Side-chain replacements in a nanobody against pseudouridine synthase

The starting design is a nanobody (VHH) of 116 residues, modelled with its CDR loops against a mostly helical face of pseudouridine synthase. All structures and binding effects described here are predicted by computation, and none has been measured.

Target sequence: MPHLRFRAVDPQTVQTLSKPLIDELKPLMDCPREDFTFEYIYSTFFHEGEVSSAYPFVEVLWFDRGQEVQDAVAKVVTSQVRGVIGEDVDVAVIFTALDAKGYYDNGEHY

Starting nanobody: QVQLVESGGGLVQPRGSLRLSCAASGFISDIVSISWYRQAPGKEREMVSTIYTSVNITNYSDSVKGRFTISRDNAKNTVYLHMNSLKPEDTAVYYCNALTMYGRPWGQGTQVTVSS

Folding the sequences together gives this model.
């Protein structure tokens, strides 16, 4: 943990981001590099009955570190995604704060 | 937009010290972090140290931990890299870089040469 899920970006973009994102997120989240997971999620988007383009949608599953750290993480993710796909792109970042008692690792919760 | 100007590079003896400065101007409120990178001849540019603007957090590469210190002076919009115990391997062009909401501007670079 942390686990980042990427929708509406191609898998090559996720691959490109997977190293520089750790470099900038590790000091903010205070966790080992080995704890980061970057997941590409294939998605088809629809609007008004048509297939639509969407904007990058990044979900961050993490143990909460407070609002100031959350804000910094959101800015890092947004900036790095734009650095690969274009500075004009809208980027959404959402956070799912995990409950330690609800997260099981090899059958044991935190 | 954000502009960055490095200064403070030069020739220094091994085990010496040097302080680099990165002065930021323009839309400074857009800055998320300021980083120092370096590039030695024939090598890839590598991260040296990072400082974040909204949290009291700094980061260092393993090769410089314990020898280099990054700091900022908010009144001067300037980030400093204080380099101690310099080694010939630290010889490189040092660049500052800003991570911003709308781009990743670089400074022009400043040469640091540690004589062998």
């Amino acid at each position: 943990m942390p686990h980042l899920r990427f929708r509406a970006v191609d898998p090559q973009t996720v691959q490109t981001l997977s190293k520089p994102l750790i470099d900038e997120l590790k000091p903010l989240m205070d966790c080992p590099r080995e704890d980061f997971t970057f997941e590409y999620i294939y998605s088809t988007f629809f609007h008004e009955g048509e297939v639509s383009s969407a904007y990058p949608f990044v979900e961050v599953l993490w143990f909460d570190r407070g609002q100031e750290v959350q804000d910094a993480v959101a800015k890092v993710v947004t900036s790095q995604v734009r650095g690969v796909i274009g500075e004009d792109v809208d980027v959404a970042v959402i956070f799912t704060a995990l409950d330690a008692k609800g997260y099981y690792d090899n059958g044991e919760h935190y | 937009q954000v502009q960055l100007v490095e200064s403070g590079g030069g020739l220094v003896q091994p085990r010496g010290s040097l302080r680099l400065s990165c002065a930021a101007s323009g839309f400074i409120s857009d800055i998320v972090s300021i980083s120092w990178y370096r590039q030695a001849p024939g090598k890839e540019r590598e991260m040296v140290s990072t400082i974040y603007t909204s949290v009291n957090i700094t980061n260092y590469s393993d090769s410089v931990k314990g020898r280099f210190t990054i700091s900022r002076d908010n009144a001067k919009n300037t980030v400093y890299l204080h380099m101690n115990s310099l080694k010939p391997e630290d010889t490189a062009v040092y660049y500052c870089n800003a991570l911003t909401m709308y781009g990743r501007p670089w400074g022009q670079g400043t040469q640091v040469t540690v004589s062998s």

Numbering is sequential along each chain and follows no antibody scheme. In CDR1, Val32 rests against the target's Lys75. In CDR2, Tyr52, Ile57 and Asn59 gather around the target's Pro27, while Val55 meets its Glu68 and Val69. In CDR3, Leu99 through Tyr102 follow the target helix from Lys75 to Arg82, and Arg104 forms a salt bridge with the target's Glu24.

Each step makes replacements in the baseline, meaning the best design so far, and is judged against it.

The first step pairs S54R and V55R in CDR2. Ser54 grazes the target's Glu68 and Ala72, and Val55 lies against Glu68 and Val69. The variant's predicted affinity sinks far below the baseline, and no reliable binding arrangement emerges. Although the nearby glutamate offers an opposite charge, adjacent arginines may be too bulky here.

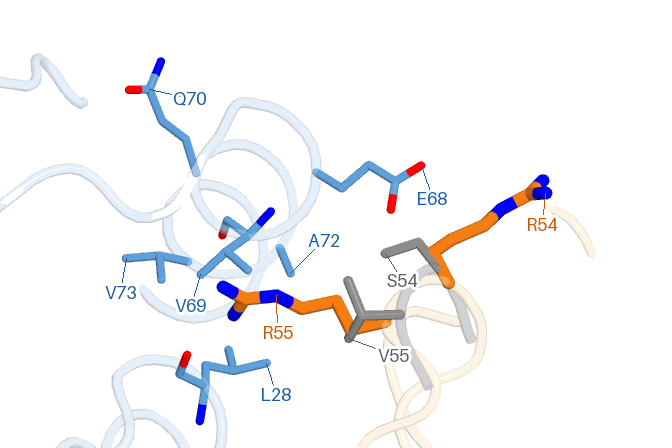
S54R and V55R laid onto the earlier design's pose near Glu68, Val69 and Ala72, with old side chains gray, new ones orange and target residues blue. Throughout, dashed lines are the polar contacts of just the one model drawn; only those that persist from model to model count as bonds in the text.

Next come S54N and M101L. Ser54 has only its light contacts, whereas Met101 leans on the target's Lys75 and Thr78 and hydrogen bonds to Arg82 through its backbone. Following these replacements, the target is predicted to be bound better, and the variant becomes the baseline. Asn54 brushes Glu68 and Lys75, and Leu101 keeps methionine's contacts. Leucine may fill the same space with less flexibility to lose, but either replacement could be responsible.

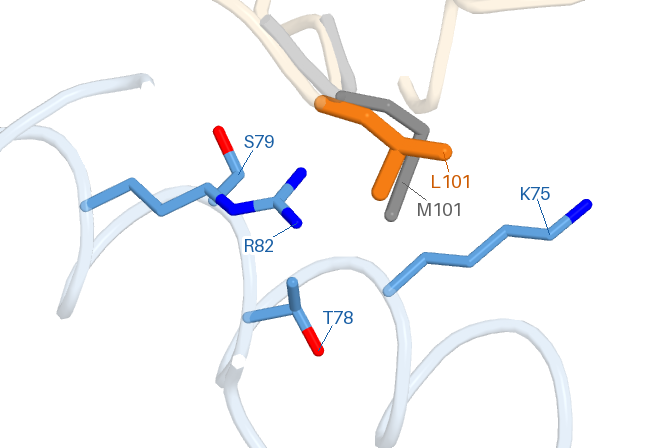
M101L beside the target's Lys75, Thr78 and Arg82.

T100L changes a CDR3 threonine whose backbone hydrogen bonds to the target's Ser79. When it is introduced, predicted binding declines. Leu100 makes the same bond, so the contacts do not explain the loss.

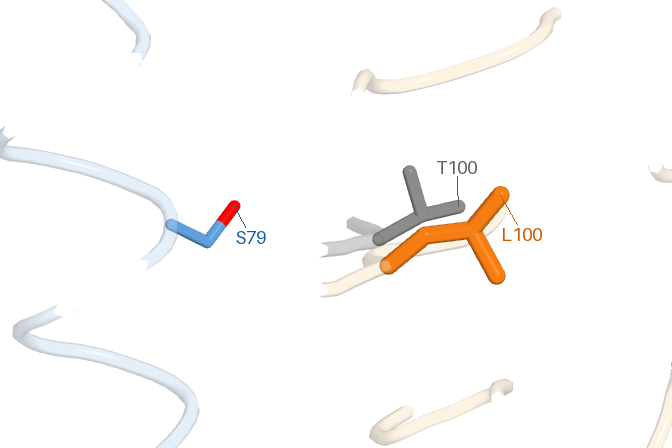
T100L and the target's Ser79.

G103A and R104K alter the end of CDR3. In this baseline, the backbone of Gly103 hydrogen bonds to the target's Glu87, and Arg104 pairs with Glu24. The binder with both is predicted to underperform the baseline. Ala103 has no lasting contact, and Lys104 only skims the target's Gln80. Lysine may lack the reach of arginine, and alanine may restrict a backbone shape that glycine allows.

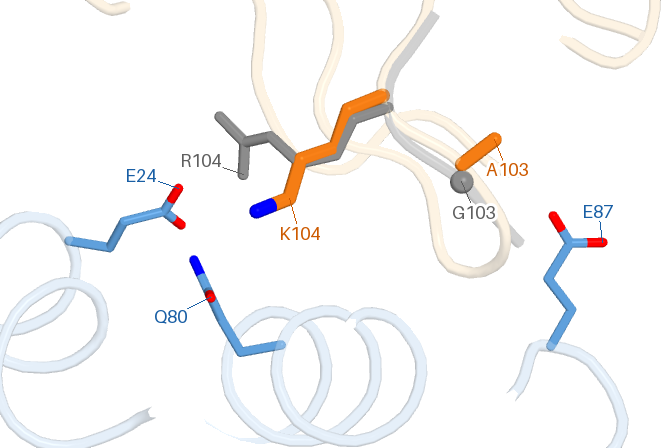
R104K and G103A with the target's Glu24, Gln80 and Glu87.

Y52L is tried with L99I. Tyr52 hydrogen bonds to the backbone of the target's Glu24 and covers Pro27 and Leu28, while Leu99 touches Val76 and Ser79. If the binder takes on both, its predicted engagement is severely impaired, leaving its placement uncertain. Leucine has neither tyrosine's ring nor its hydroxyl, and isoleucine branches closer to the backbone than leucine does. Either could spoil the fit.

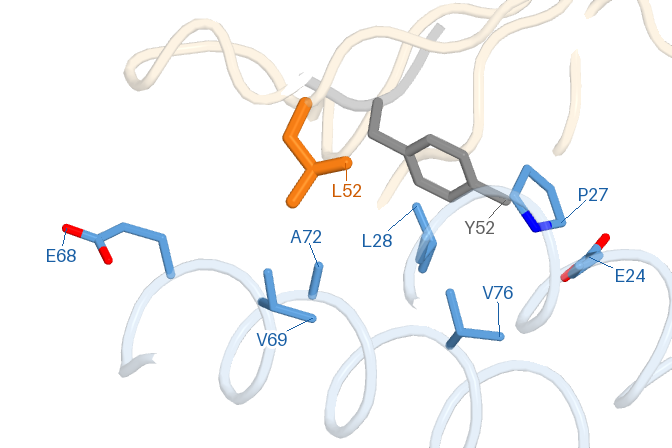
Y52L near the target's Glu24, Pro27 and Leu28.

T100S removes a methyl group from Thr100, the residue bonded through its backbone to the target's Ser79. Predicted affinity stays about level, and the baseline is retained. Ser100 keeps the bond, which suggests that the methyl contributes little.

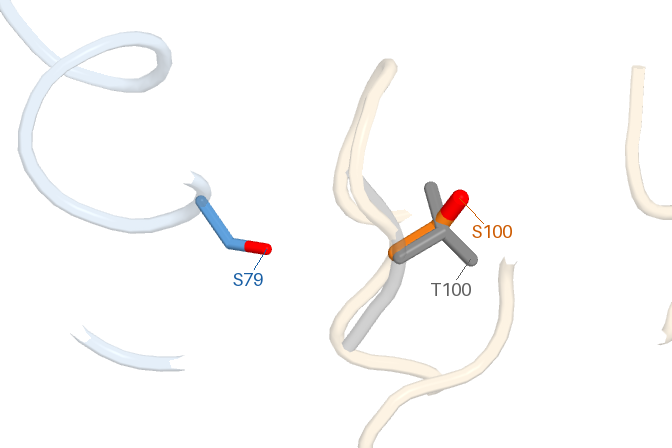
T100S and the target's Ser79.

V55W and I57W put tryptophans into CDR2, where Val55 contacts the target's Glu68 and Ile57 sits on Pro27 and Leu28. The target is now expected to be bound far worse than by the baseline, and the model finds no convincing complex. These sites probably lack room for a pair of such large rings.

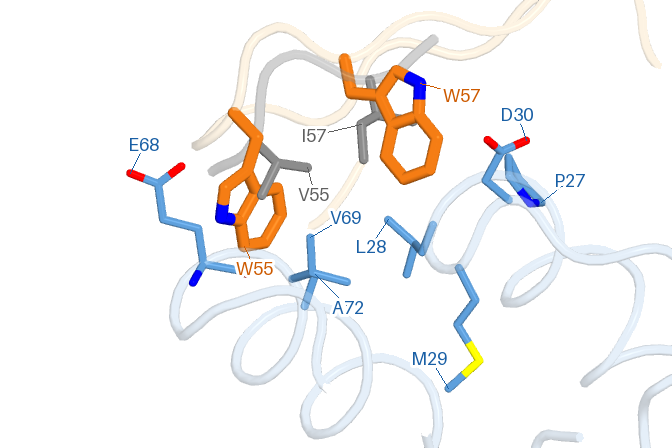
V55W and I57W near the target's Pro27, Leu28, Glu68 and Val69.

Y102I and R104Y replace the tyrosine lying against the target's Arg82 and the arginine paired with Glu24. When they are introduced, predicted binding declines steeply, with no dependable docking position. Tyrosine at 104 cannot form a salt bridge, a plausible cause, though the loss of the ring at 102 may contribute.

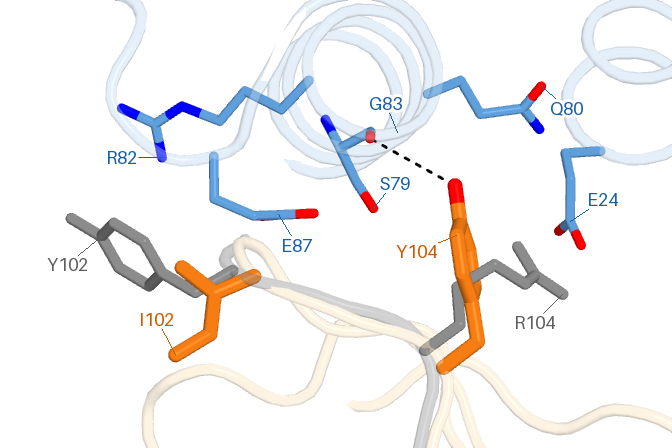
R104Y and Y102I near the target's Glu24, Arg82 and Glu87.

V55Y enlarges the valine beside the target's Glu68. This binder is predicted to underperform the baseline. Tyr55 reaches both Glu68 and Ala72, but the binder's Ile57 loses touch with the target's Pro27. The ring seems to gain its own contact by unsettling the rest of CDR2.

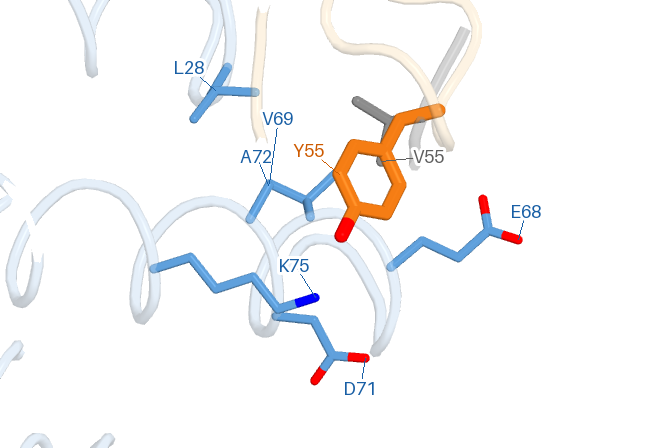
V55Y beside the target's Glu68 and Ala72.

V32F acts on CDR1, where Val32 now rests against the target's Lys75 and Val76. If the binder takes it on, its modelled engagement is impaired. Phe32 keeps only Lys75. The binder's Arg104 gains a hydrogen bond to the target's Ser79, but Tyr52 slips off Pro27, suggesting that the ring is large enough to shift the binder.

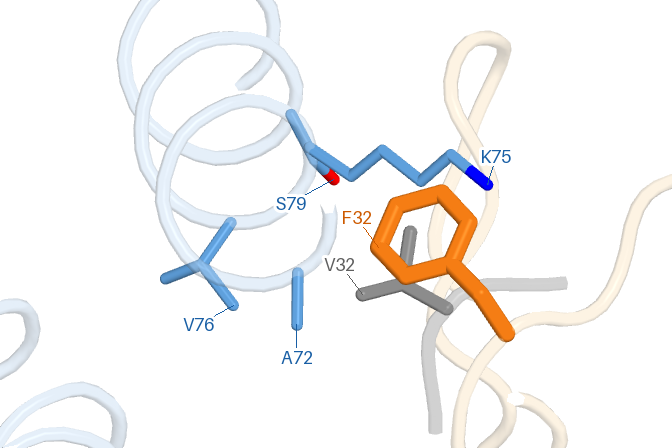
V32F near the target's Lys75 and Val76.

Y52Q exchanges the tyrosine spanning the target's Glu24, Pro27 and Leu28 for a flexible polar residue. Predicted affinity sinks far below the baseline, and no binding mode stands out. Glutamine can donate a hydrogen bond, so that ability alone appears insufficient without the ring's shape and nonpolar surface.

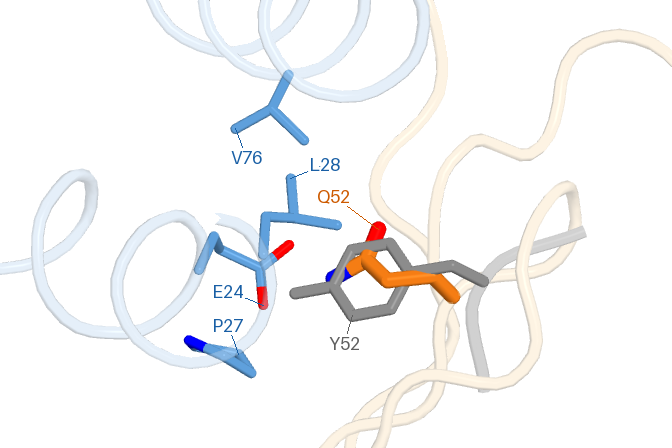
Y52Q with the target's Glu24, Pro27 and Leu28.

V32I and Y102N follow. Val32 touches the target's Lys75 and Val76, and Tyr102 lies along Arg82. With these replacements, the target is predicted to be bound better, and this becomes the baseline. Ile32 keeps valine's partners. Asn102 nestles against Glu87 in a target loop and hydrogen bonds to Asp88, including its backbone, while the backbone bonds from the binder's Leu101 and Gly103 disappear. A small amide may suit this polar edge, although the extra carbon of Ile32 could also account for the gain.

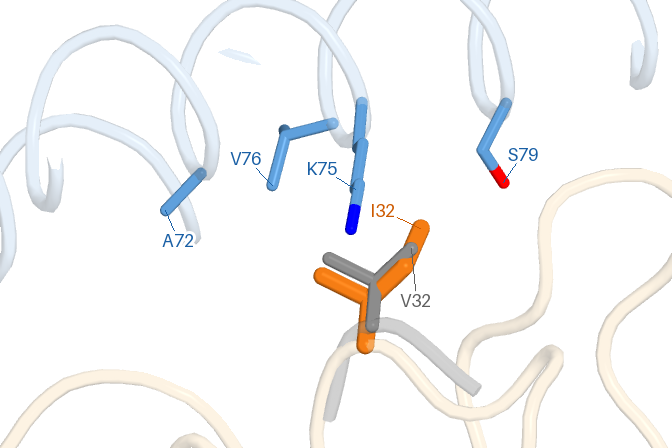
V32I near the target's Lys75 and Val76.

Y52P is combined with L101G. Tyr52 now hydrogen bonds to both the side chain and backbone of the target's Glu24, besides covering Pro27 and Leu28. Leu101 leans on Lys75 and Thr78. When both are replaced, predicted binding declines sharply and the binder has no well-defined position. The pair strips substantial side chains from separate patches and may distort both loops.

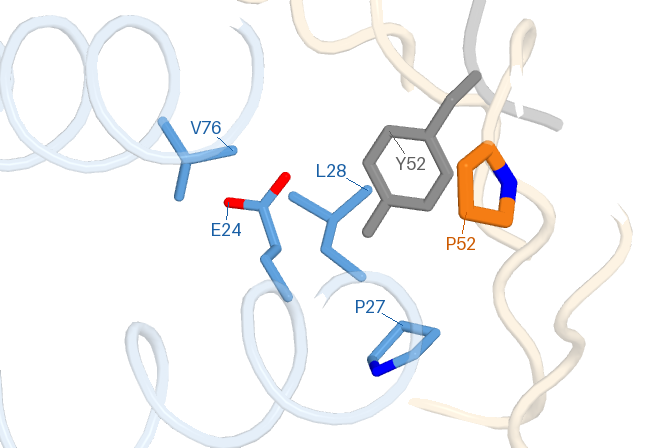
Y52P near the target's Glu24, Pro27 and Leu28.

L99N and R104K change neighbors of the target's Glu24: Leu99 presses against it and Ser79, and Arg104 supplies the salt bridge. This binder is predicted to underperform the baseline by a wide margin. Asn99 hydrogen bonds to Glu24 and Ser79, but Lys104 merely grazes Ser79. The binder's Ile32, Tyr52 and Asn102 also lose contact with Val76, Pro27 and Glu87, respectively. The new hydrogen bonds apparently cannot make up for the lost packing and charge pairing.

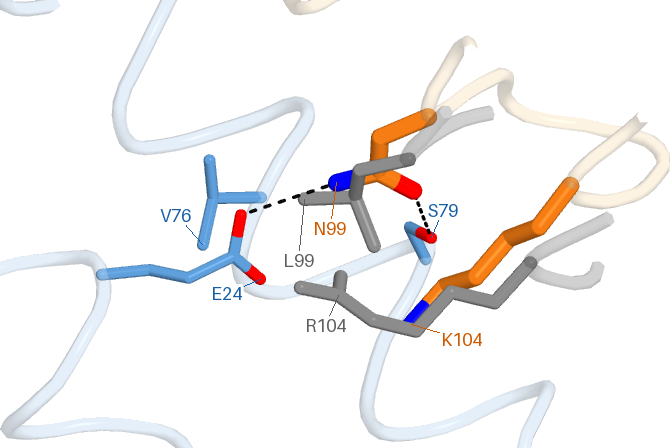
L99N and R104K with the target's Glu24, Val76 and Ser79.

L101F and R104K replace the leucine on the target's Lys75 and Thr78 and the arginine bridging to Glu24. If the binder takes them on, its predicted engagement is greatly impaired. Phe101 keeps leucine's partners, but Lys104 just brushes the target's Gln80. The binder's Ile32 leaves Val76, and Asn102 loses its bonds to Asp88. Every lysine variant lacks the salt bridge, making that a likely factor, though R104K is never tested alone.

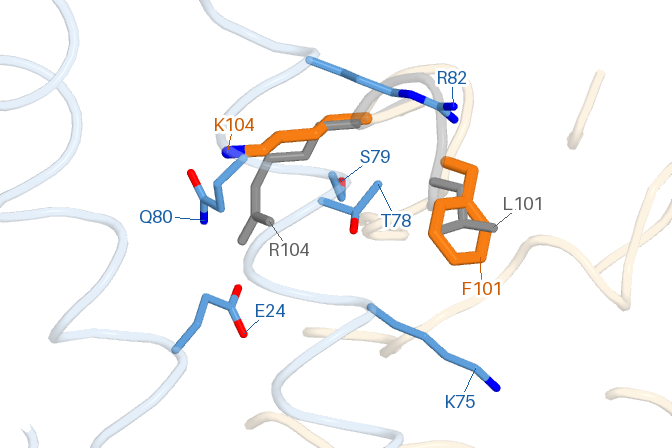
L101F and R104K near the target's Glu24, Lys75, Thr78 and Gln80.

Y52V shortens the tyrosine that bonds to the target's Glu24 and covers Pro27 and Leu28. Predicted affinity falls far below the baseline. Val52 reaches only Leu28. The binder's Ile32 also loses Val76, and Asn102 loses Glu87 and the backbone of Asp88. These distant losses suggest that Tyr52 helps seat the whole binder.

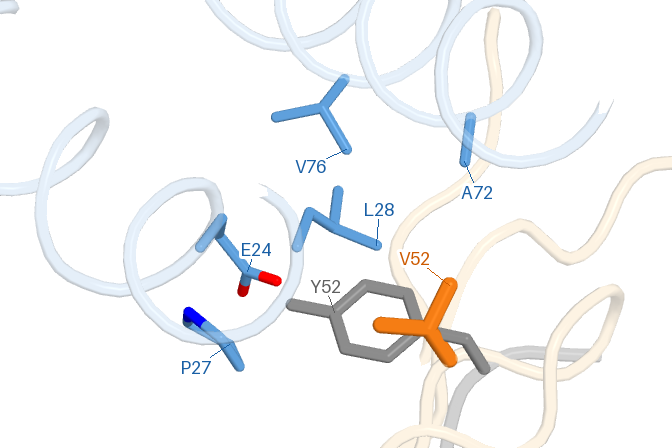
Y52V with the target's Glu24, Pro27 and Leu28.

T100L returns, now alongside Ile32 and Asn102, with Thr100 still bonded through its backbone to the target's Ser79. This time the target is predicted to be bound better, and the variant becomes the baseline. Leu100 keeps that bond, and Ile32 loses the target's Val76, so the contacts offer no explanation. Given the earlier decline, the effect may depend on the surrounding sequence, perhaps through the shape of CDR3.

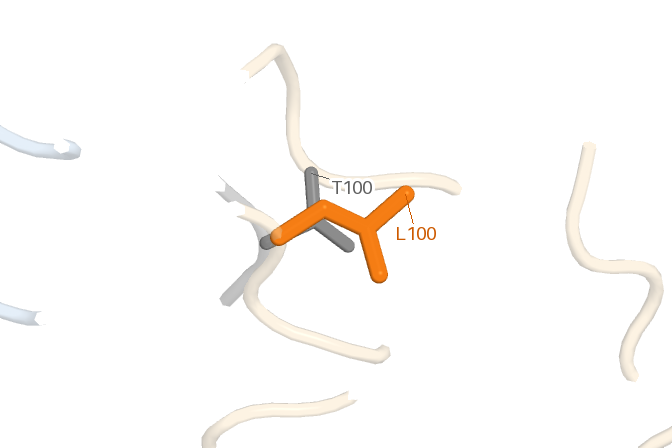
T100L, with no target residue close enough to be drawn.

Y52V is then paired with N59V. Both original residues touch the target's Pro27, and Tyr52 also engages Glu24 and Leu28. When the valines are introduced, predicted binding declines heavily and no trustworthy complex is found. Y52V was already damaging alone, so little can be inferred about position 59.

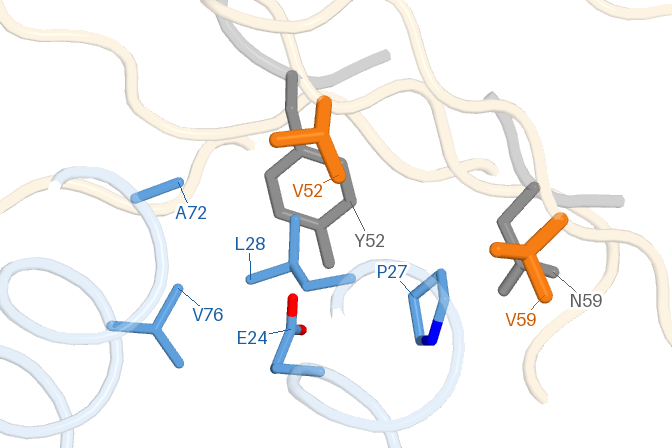
Y52V and N59V near the target's Glu24, Pro27 and Leu28.

I32V and Y52E restore the starting residue beside the target's Lys75 and replace the tyrosine on Glu24, Pro27 and Leu28. This binder is predicted to fall far short of the baseline, with its orientation unresolved. Valine was tolerated at 32 earlier, so the likelier cause is Glu52, which removes the ring and brings a negative charge toward the target's Glu24.

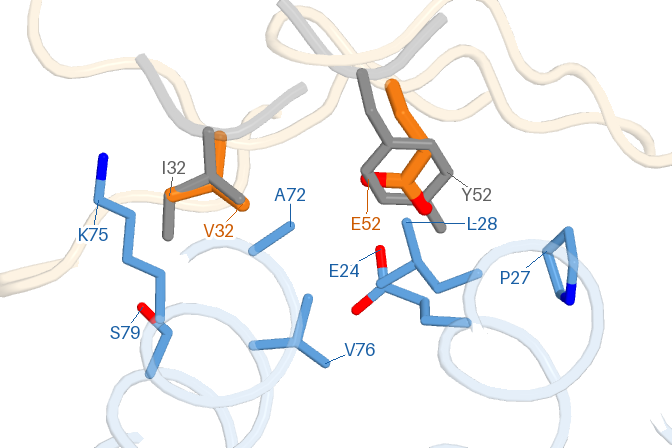
Y52E and I32V near the target's Glu24, Pro27, Leu28 and Lys75.

The best design overall carries V32I, S54N, T100L, M101L and Y102N. It is predicted to bind far better than the start, and its interface is modelled with confidence. In that model, Asn102 hydrogen bonds to the target's Arg82 and rests against Arg82 and Glu87.

Final nanobody: QVQLVESGGGLVQPRGSLRLSCAASGFISDIISISWYRQAPGKEREMVSTIYTNVNITNYSDSVKGRFTISRDNAKNTVYLHMNSLKPEDTAVYYCNALLLNGRPWGQGTQVTVSS

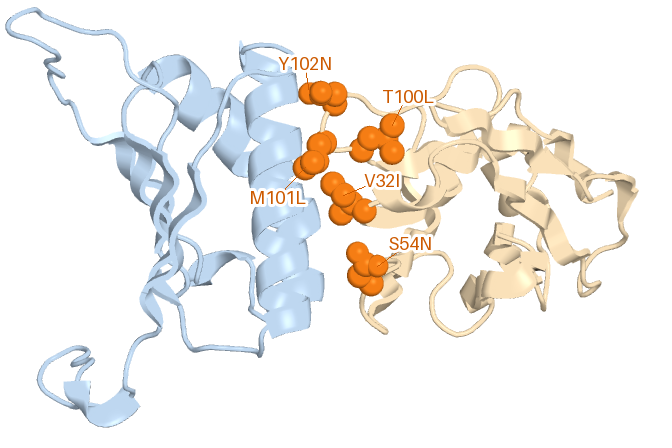
The whole final complex, with the target pale blue, the binder pale orange and side chains that differ from the start as orange spheres.

Against this target, the predictions most clearly favor tyrosine at binder position 52, with its ring over the target's Pro27 and Leu28 and its hydroxyl toward Glu24. They also favor keeping Arg104 for the salt bridge to Glu24, although that evidence comes from paired replacements. Medium-sized aliphatic side chains suit the helical face: Ile32, Leu99 and Leu101 along the target's Lys75 to Ser79, Val55 by Glu68 and Val69, and Ile57 on Pro27 and Leu28. Asparagine is compatible with the polar edges at 54 and 102. Position 100 binds through its backbone, and leucine there is favored only in the later sequence.

The predictions discourage replacing Tyr52, substituting lysine for Arg104, putting aromatic rings at 32 or 55, and crowding CDR2 with paired arginines or tryptophans. A new contact tends not to help when it comes at the cost of the packing on the target's Pro27.